The target is an ABM domain-containing protein from Actinomycetes, possibly a single domain of it: MSEVIVVATISPKPGEEQAVRDAVLAAIPEVHGEPGCGKYALHEATGDSTDLVMIERWESFEALATHGGAPALTELGKKIRPLLAGPLDVKTFSPVPAGDANKGAI

The starting binder is a nanobody, numbered sequentially along its chain: EVQLQASGGGLVQPGGSLRLSCAASGITLSGATISWYRQAPGKQREVVATIVAAFFIWYQDSVEGRFTISRDMAKNTVYLQMNSLKPEDTAVYFCNAKDWRSTSPNYWGQGTQVTVSS

This is the structural model for those sequences.
């Protein structure tokens, strides 16, 4: 089993920041019920950026791929499509655990 | 191995329509980001439309309302329906895939020429 860490960046159009944030927040409870979801946590950029970042842990790449086609993400995509300044940026990472089990892993 | 085959280009008059196809193998569309790019003569390659996973869709402002990206999961194919074409849409169109499992950044298909001319 190889867990996958995801950093997904969501870039709202100017003036659409709250609408995008609210839509993403509304989708979170359903995503937390998806198979293999270990973490799905929304973050706001600090400073001048209005980007939102979802930091995720999935049990496997297959779980992540299933999430990519799941109803929560489908419905979220419909709501926010016209509100984004650019495409969703998805980066994936393999964990490299080190040190304290809690502090050295997400 | 990931392979992408783009097709469907051609010569069309202003106001016309074309449908581009990008057939993918070696990736699952729900685990990838697929984009259509275009490159006009003397210009930098630019992203036109993106579908992330199965349903996160984004369009460049200049094509929104005229172009539609869609997919057929059974054929593992992504489409770009281009309506109300304008001369400024003339370009070579490329499909690009980012497979989330791969450490390689991106896979590119061969381009297909779209020419909008009276």

The structures and outcomes here are all model predictions, untested by experiment.

Which binds more strongly, the parent sequence (the best design so far) or a variant with F to M at position 56 and W to M at position 58? In the binder's CDR2, F56 lies against target L73, L76, G77, I80 and L88, while W58 covers target L84 through P87 and hydrogen-bonds to the L84 backbone.

The parent sequence is predicted to bind more strongly. The variant has no reliable docked position. Flexible methionines may be poor substitutes for broad aromatic rings, though this round cannot divide the blame.

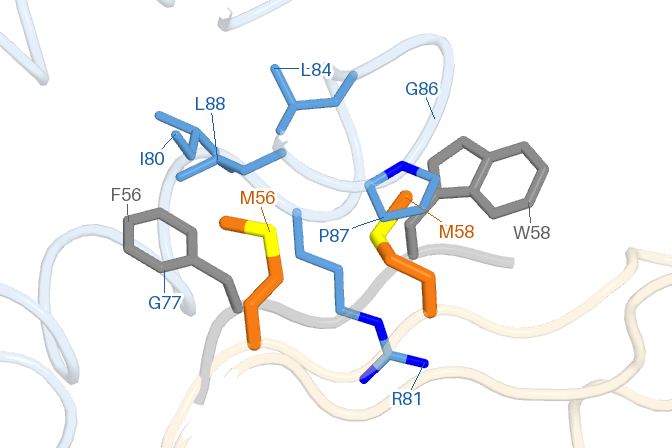
F to M at position 56 and W to M at position 58 near target I80, L84 and P87, with old side chains gray, new ones orange and target residues blue. Throughout, dashed lines are the polar contacts of just the one model drawn; some don't hold up in repeat predictions, and the text doesn't count them.

Would W to I at position 58, on its own, be preferred for engaging the target? It replaces the ring that spans the target's L84 to P87 loop.

No, the parent sequence is predicted to bind far better. Again the model cannot place the binder with confidence. Isoleucine is hydrophobic, but it lacks both the flat face and the hydrogen-bond donor of tryptophan, and either could matter.

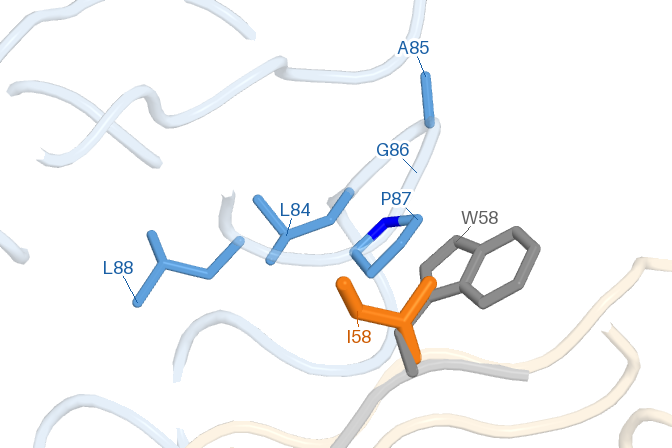
W to I at position 58, laid onto the parent sequence's pose, with target L84 through L88.

Do F to W at position 55 and K to L at position 98 make a weaker binder? F55, in CDR2, touches target T74, and K98, in CDR3, hydrogen-bonds to the backbone of target V90.

Not weaker, just about equivalent in the model, so neither edit is kept. W55 reaches target G69, T74 and G77, and binder F56 adds target L84, but L98 only grazes V90. The added packing may offset the lost hydrogen bond, or neither may count for much.

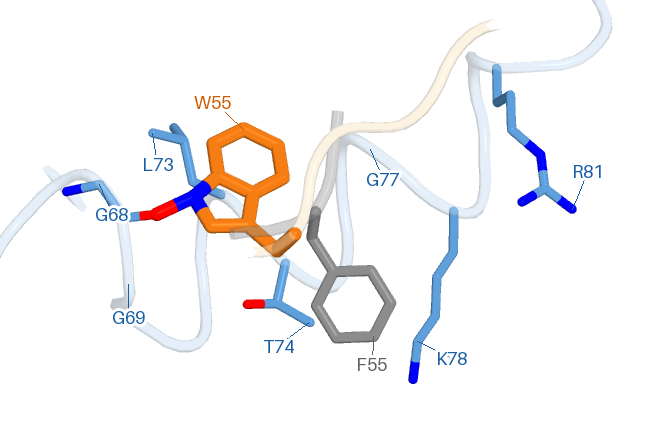
F to W at position 55, with target G69, T74 and G77.

What does I to L at position 57 do to complex formation? This CDR2 isoleucine rests against R81 on a target helix.

Complex formation is predicted to be essentially unaffected, and I57 stays. Leucine makes only slight contact with R81, so the exact fit seems unimportant between these equally sized side chains.

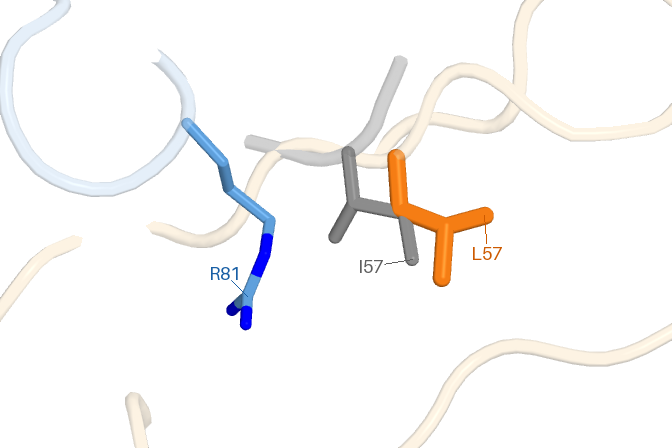
I to L at position 57, with target R81.

How does D to N at position 99 rank against the parent sequence? D99, in CDR3, just brushes target F61.

They look equivalent in predicted binding, and the edit is dropped. N99 has no lasting target contact, and binder W100 loses its packing against target T92. The charge at 99 appears to contribute little.

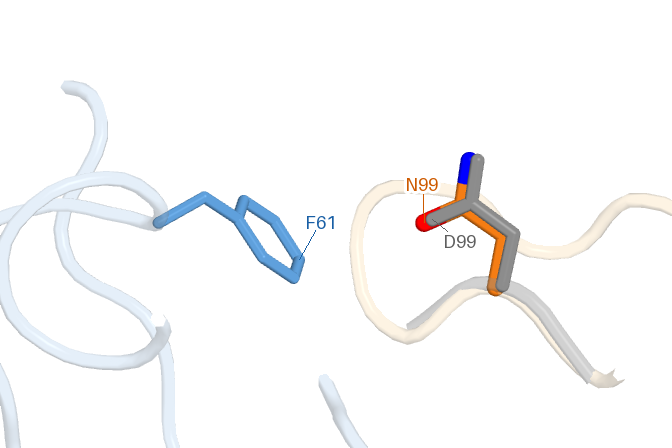
D to N at position 99, with target F61.

Would a variant with V to L at position 52 and Y to D at position 59 be preferred? Both sit in CDR2, V52 against target L88 and Y59 against target R81.

No, neither sequence is predicted to bind better, so the parent sequence stands. L52 extends to target V90 as well as L88, and D59 forms a salt bridge with R81. A salt bridge can gain little once both charges shed water, which may be the case here.

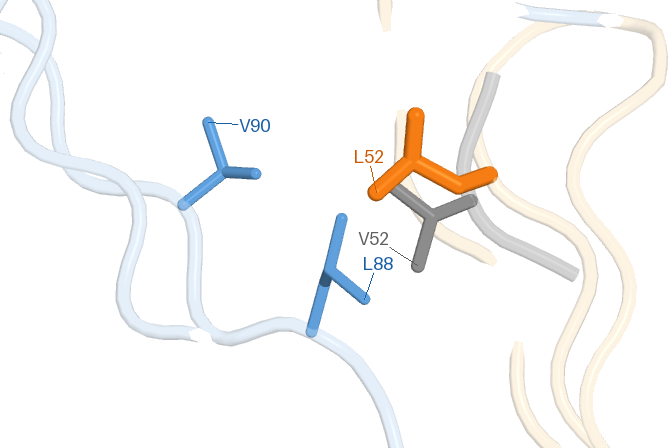
V to L at position 52, with target L88 and V90.

Might R to F at position 101 weaken binding? This CDR3 arginine lies against F61 on a target helix.

Predicted binding is about the same, and R101 remains. F101 also meets F61, and binder F55 picks up target L73, while binder K98 loses its hydrogen bond to target V90. A ring can apparently cover F61 about as well as arginine's long side chain.

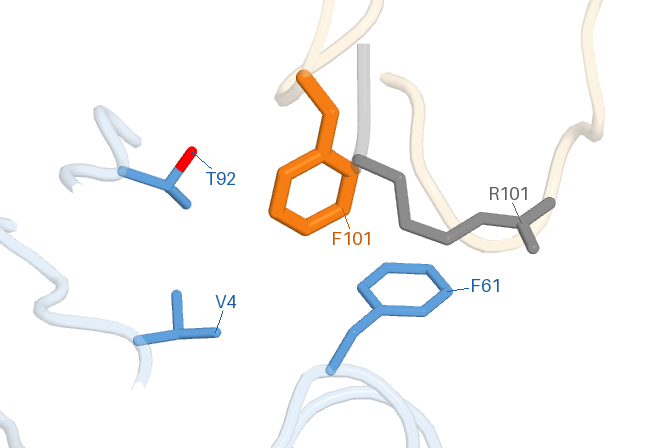
R to F at position 101, with target V4, F61 and T92.

How should W to L at position 100 affect complex formation? W100, in CDR3, contacts target F61, L64, V90 and T92, and its backbone hydrogen-bonds to T92.

Complex formation is predicted to be favored, and this variant becomes the parent sequence. L100 keeps F61, V90 and the backbone hydrogen bond, but gives up packing against L64 and T92. The contacts alone do not explain the gain; perhaps leucine fits between the target's helix and strand with less strain.

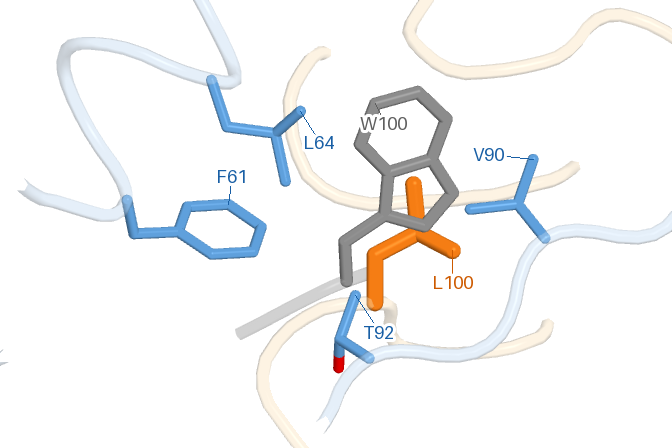
W to L at position 100, with target F61, L64, V90 and T92.

Which is stronger, the parent sequence or a variant with F to N at position 55 and K to Q at position 98? F55 now sits over target G68 and G69, and K98 makes a salt bridge with target D89 and a hydrogen bond to the V90 backbone.

The variant appears stronger in the model, and both edits carry forward. N55 touches and hydrogen-bonds to target T74, Q98 only skims V90, and binder V47 gains contact with target P87. Pairing an amide with the threonine hydroxyl is plausibly helpful, but neither edit can be credited alone.

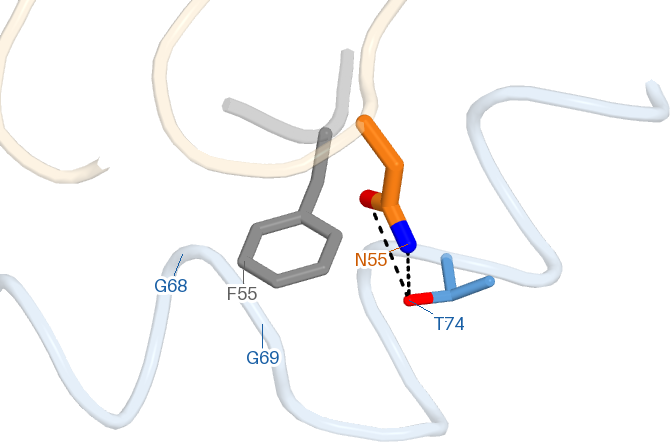
F to N at position 55, with target G68, G69 and T74.

Would T to S at position 103 be preferred? T103, in CDR3, leans on T92 in a target strand.

No, neither is expected to bind better, so T103 stays. S103 hydrogen-bonds to the T92 backbone, while binder V47 loses target P87. Trading threonine's packing for a hydrogen bond seems to be an even exchange.

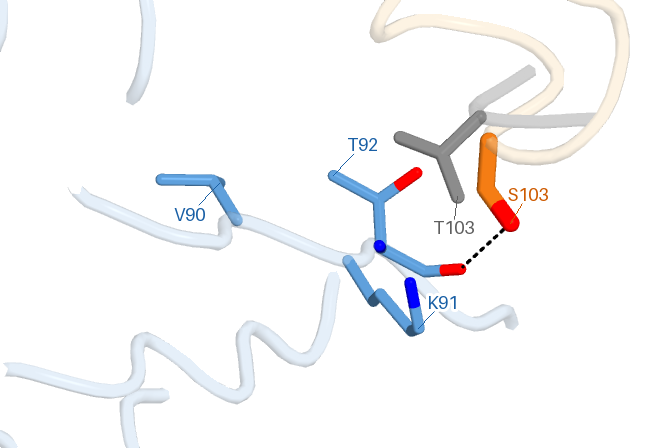
T to S at position 103, with target V90, K91 and T92.

Does N to W at position 55 make a weaker binder? The asparagine touches target T74 and hydrogen-bonds to it.

Yes, it is predicted to be weaker, and N55 is retained. W55 lies over target G68, G69 and L73 and hydrogen-bonds to the G68 backbone, but the T74 contact goes, as does binder V47's contact with P87. Since tryptophan, alongside another edit, earlier only matched phenylalanine, a small polar partner for T74 seems to suit this site better than a large ring.

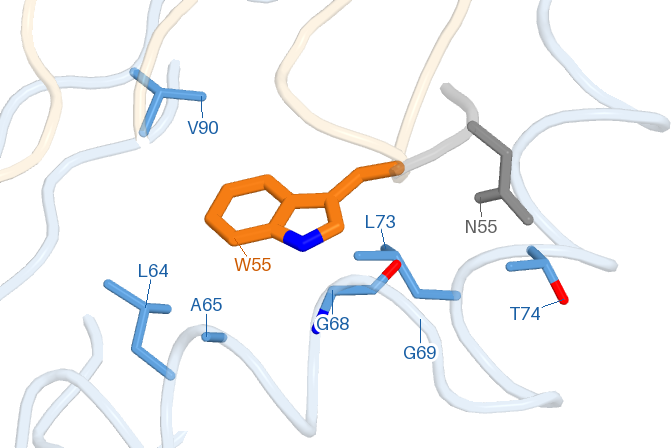
N to W at position 55, with target G68, G69, L73 and T74.

What is the expected effect of F to I at position 56? The ring occupies a largely hydrophobic patch of target L73, G77, I80, L84 and L88.

Complex formation is predicted to be disfavored, so F56 stays. I56 reaches only L73 and L88, and a new salt bridge from binder E64 to target R81 does not make up the difference. Isoleucine is probably too short to fill the patch, and the earlier methionine result is also consistent with a need for a ring.

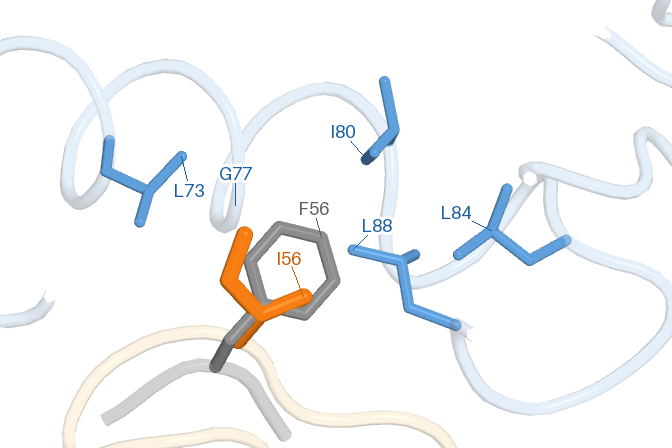
F to I at position 56, with target L73, G77, I80, L84 and L88.

How does Y to I at position 59 compare with the parent sequence? The tyrosine lies alongside target R81.

The two look equivalent in the model, and the edit is set aside. I59 makes only glancing contact with R81. With aspartate also tolerated in an earlier pair of edits, position 59 seems to ask little of its side chain.

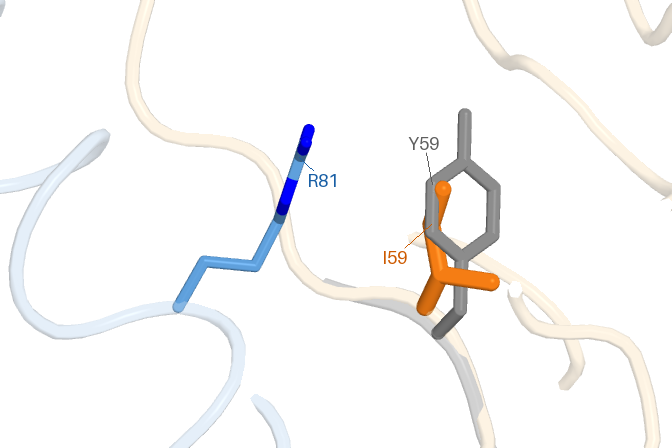
Y to I at position 59, with target R81.

Would W to I at position 58 be preferred now that the parent sequence carries N55, Q98 and L100? W58 still covers target L84 through P87 and hydrogen-bonds to the L84 backbone.

No, the parent sequence is again predicted to bind far better. The variant finds no dependable binding position. The gains elsewhere do not rescue it, which suggests that tryptophan anchors the nanobody on this loop.

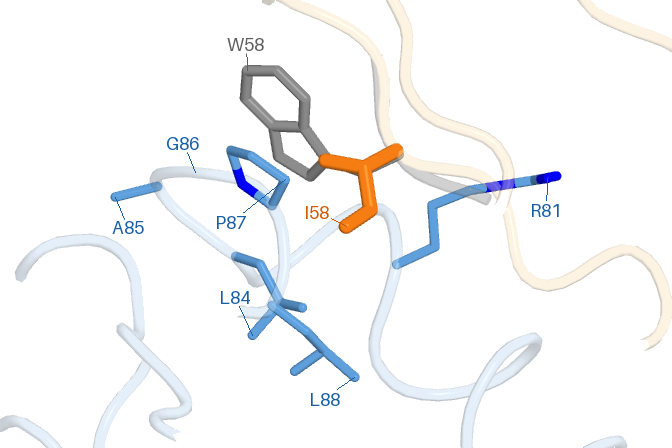
W to I at position 58, laid onto the parent sequence's pose, with target R81 and L84 through L88.

Is the binder weakened by A to L at position 54? This CDR2 alanine lightly touches target G68 and G69.

It is not weaker, just about equal in predicted binding, and A54 stays. L54 settles against G69. Glycine offers no side chain to interlock with, which may be why the extra bulk earns nothing.

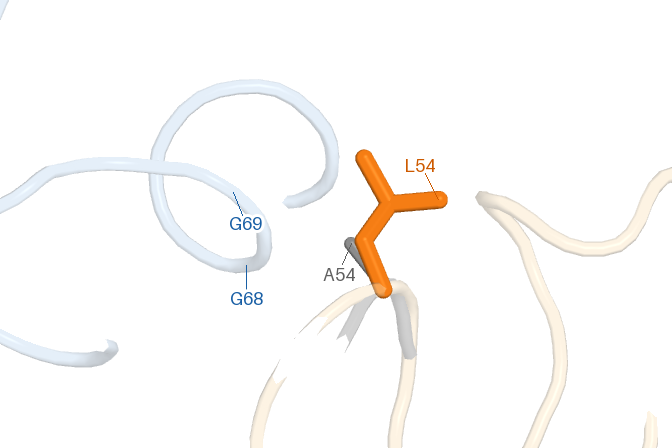
A to L at position 54, with target G68 and G69.

What happens to complex formation with R to T at position 101? In the current parent sequence, R101 lies against target F61 and also forms a salt bridge with target E62.

Complex formation is predicted to be disfavored, so R101 is kept. T101 still touches F61, but the salt bridge is gone and binder L100 loses its own contact with F61. Phenylalanine was tolerated in an earlier parent sequence that lacked this bridge, so side-chain size may matter here as well as charge.

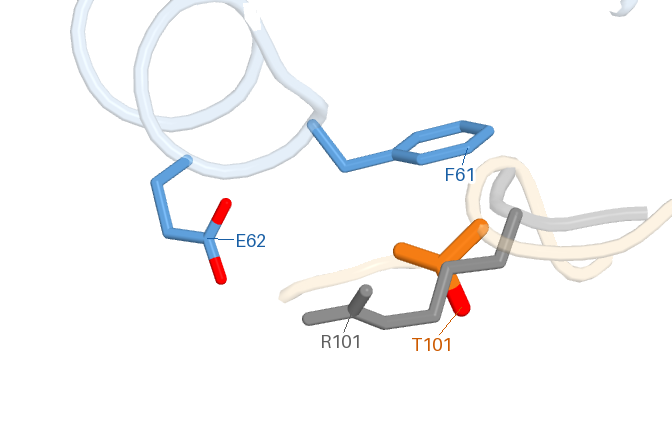
R to T at position 101, with target F61 and E62.

Which binds more strongly, the parent sequence or the variant with S to N at position 104? This CDR3 serine has no consistent contact with the target.

The variant is predicted to be stronger and becomes the parent sequence. N104 rests against target K91 and hydrogen-bonds to both the backbone and the side chain of T92. The longer amide, able to donate and accept hydrogen bonds, probably reaches a strand that serine could not.

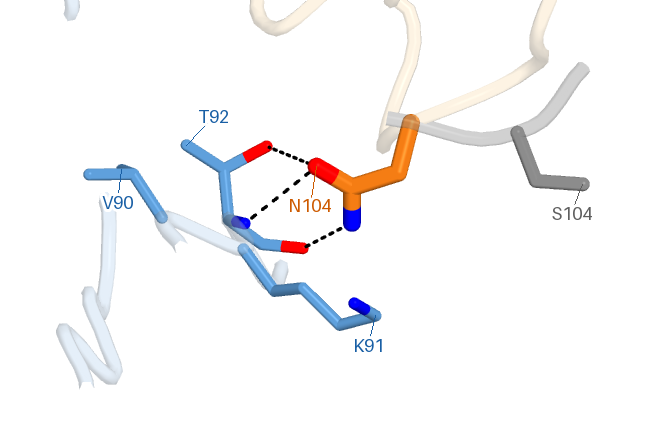
S to N at position 104, with target V90, K91 and T92.

Would I to A at position 57 be preferred? The isoleucine still rests against target R81.

No, the parent sequence is predicted to bind better and is retained. A57 scarcely reaches R81, and binder N55 loses its packing against target T74. Leucine also made little contact with R81 yet was tolerated, so bulk here may matter more for supporting CDR2 than for touching the arginine.

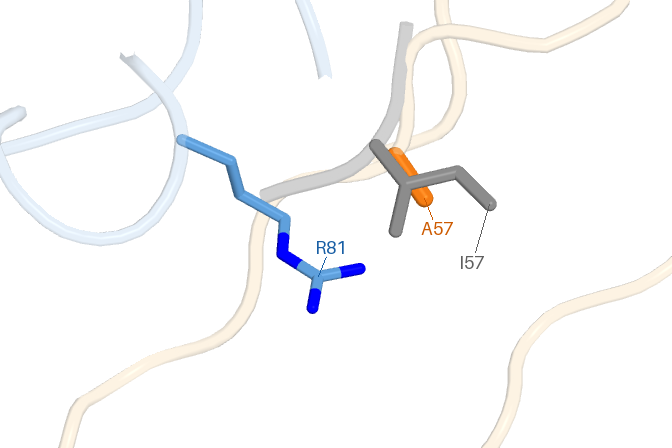
I to A at position 57, with target R81.

The best design overall carries F to N at position 55, K to Q at position 98, W to L at position 100 and S to N at position 104. It has a confidently modelled interface and is predicted to bind far better than the starting nanobody.

Its sequence is: EVQLQASGGGLVQPGGSLRLSCAASGITLSGATISWYRQAPGKQREVVATIVAANFIWYQDSVEGRFTISRDMAKNTVYLQMNSLKPEDTAVYFCNAQDLRSTNPNYWGQGTQVTVSS

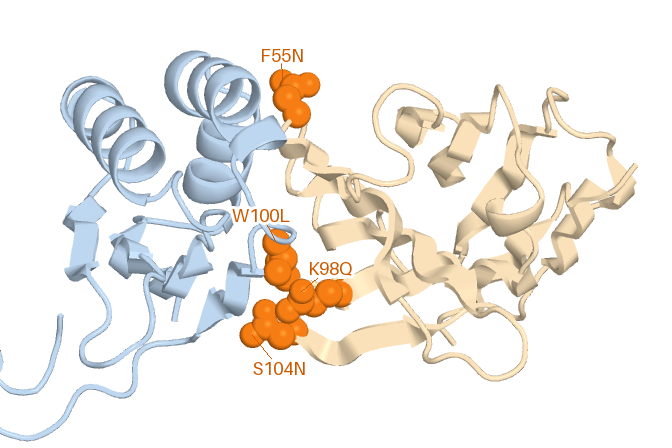
The whole final complex, with the target pale blue, the binder pale orange and the side chains that differ from the start as orange spheres.

What, then, does this target want from a binder? In CDR2, the predictions favor an aromatic pair: W58 across the target's L84 to P87 loop, and F56 in the patch between L73, I80 and L88. They also favor a small polar N55 beside target T74 and a bulky aliphatic residue at 57. In CDR3, they favor leucine over tryptophan at 100, against target F61 and V90, a large side chain such as arginine at 101, near F61 and E62, and an amide at 104 to hydrogen-bond with T92. Q98 hydrogen-bonds to the target's V90 backbone in the final model, but its separate value is unknown.

Binder positions 52, 54, 59, 99 and 103 tolerate the edits tried, and added contacts there bring no predicted gain. The predictions argue against tryptophan in place of N55, against short side chains at 57 or 101, against trading the ring at 56 for isoleucine and, above all, against giving up W58.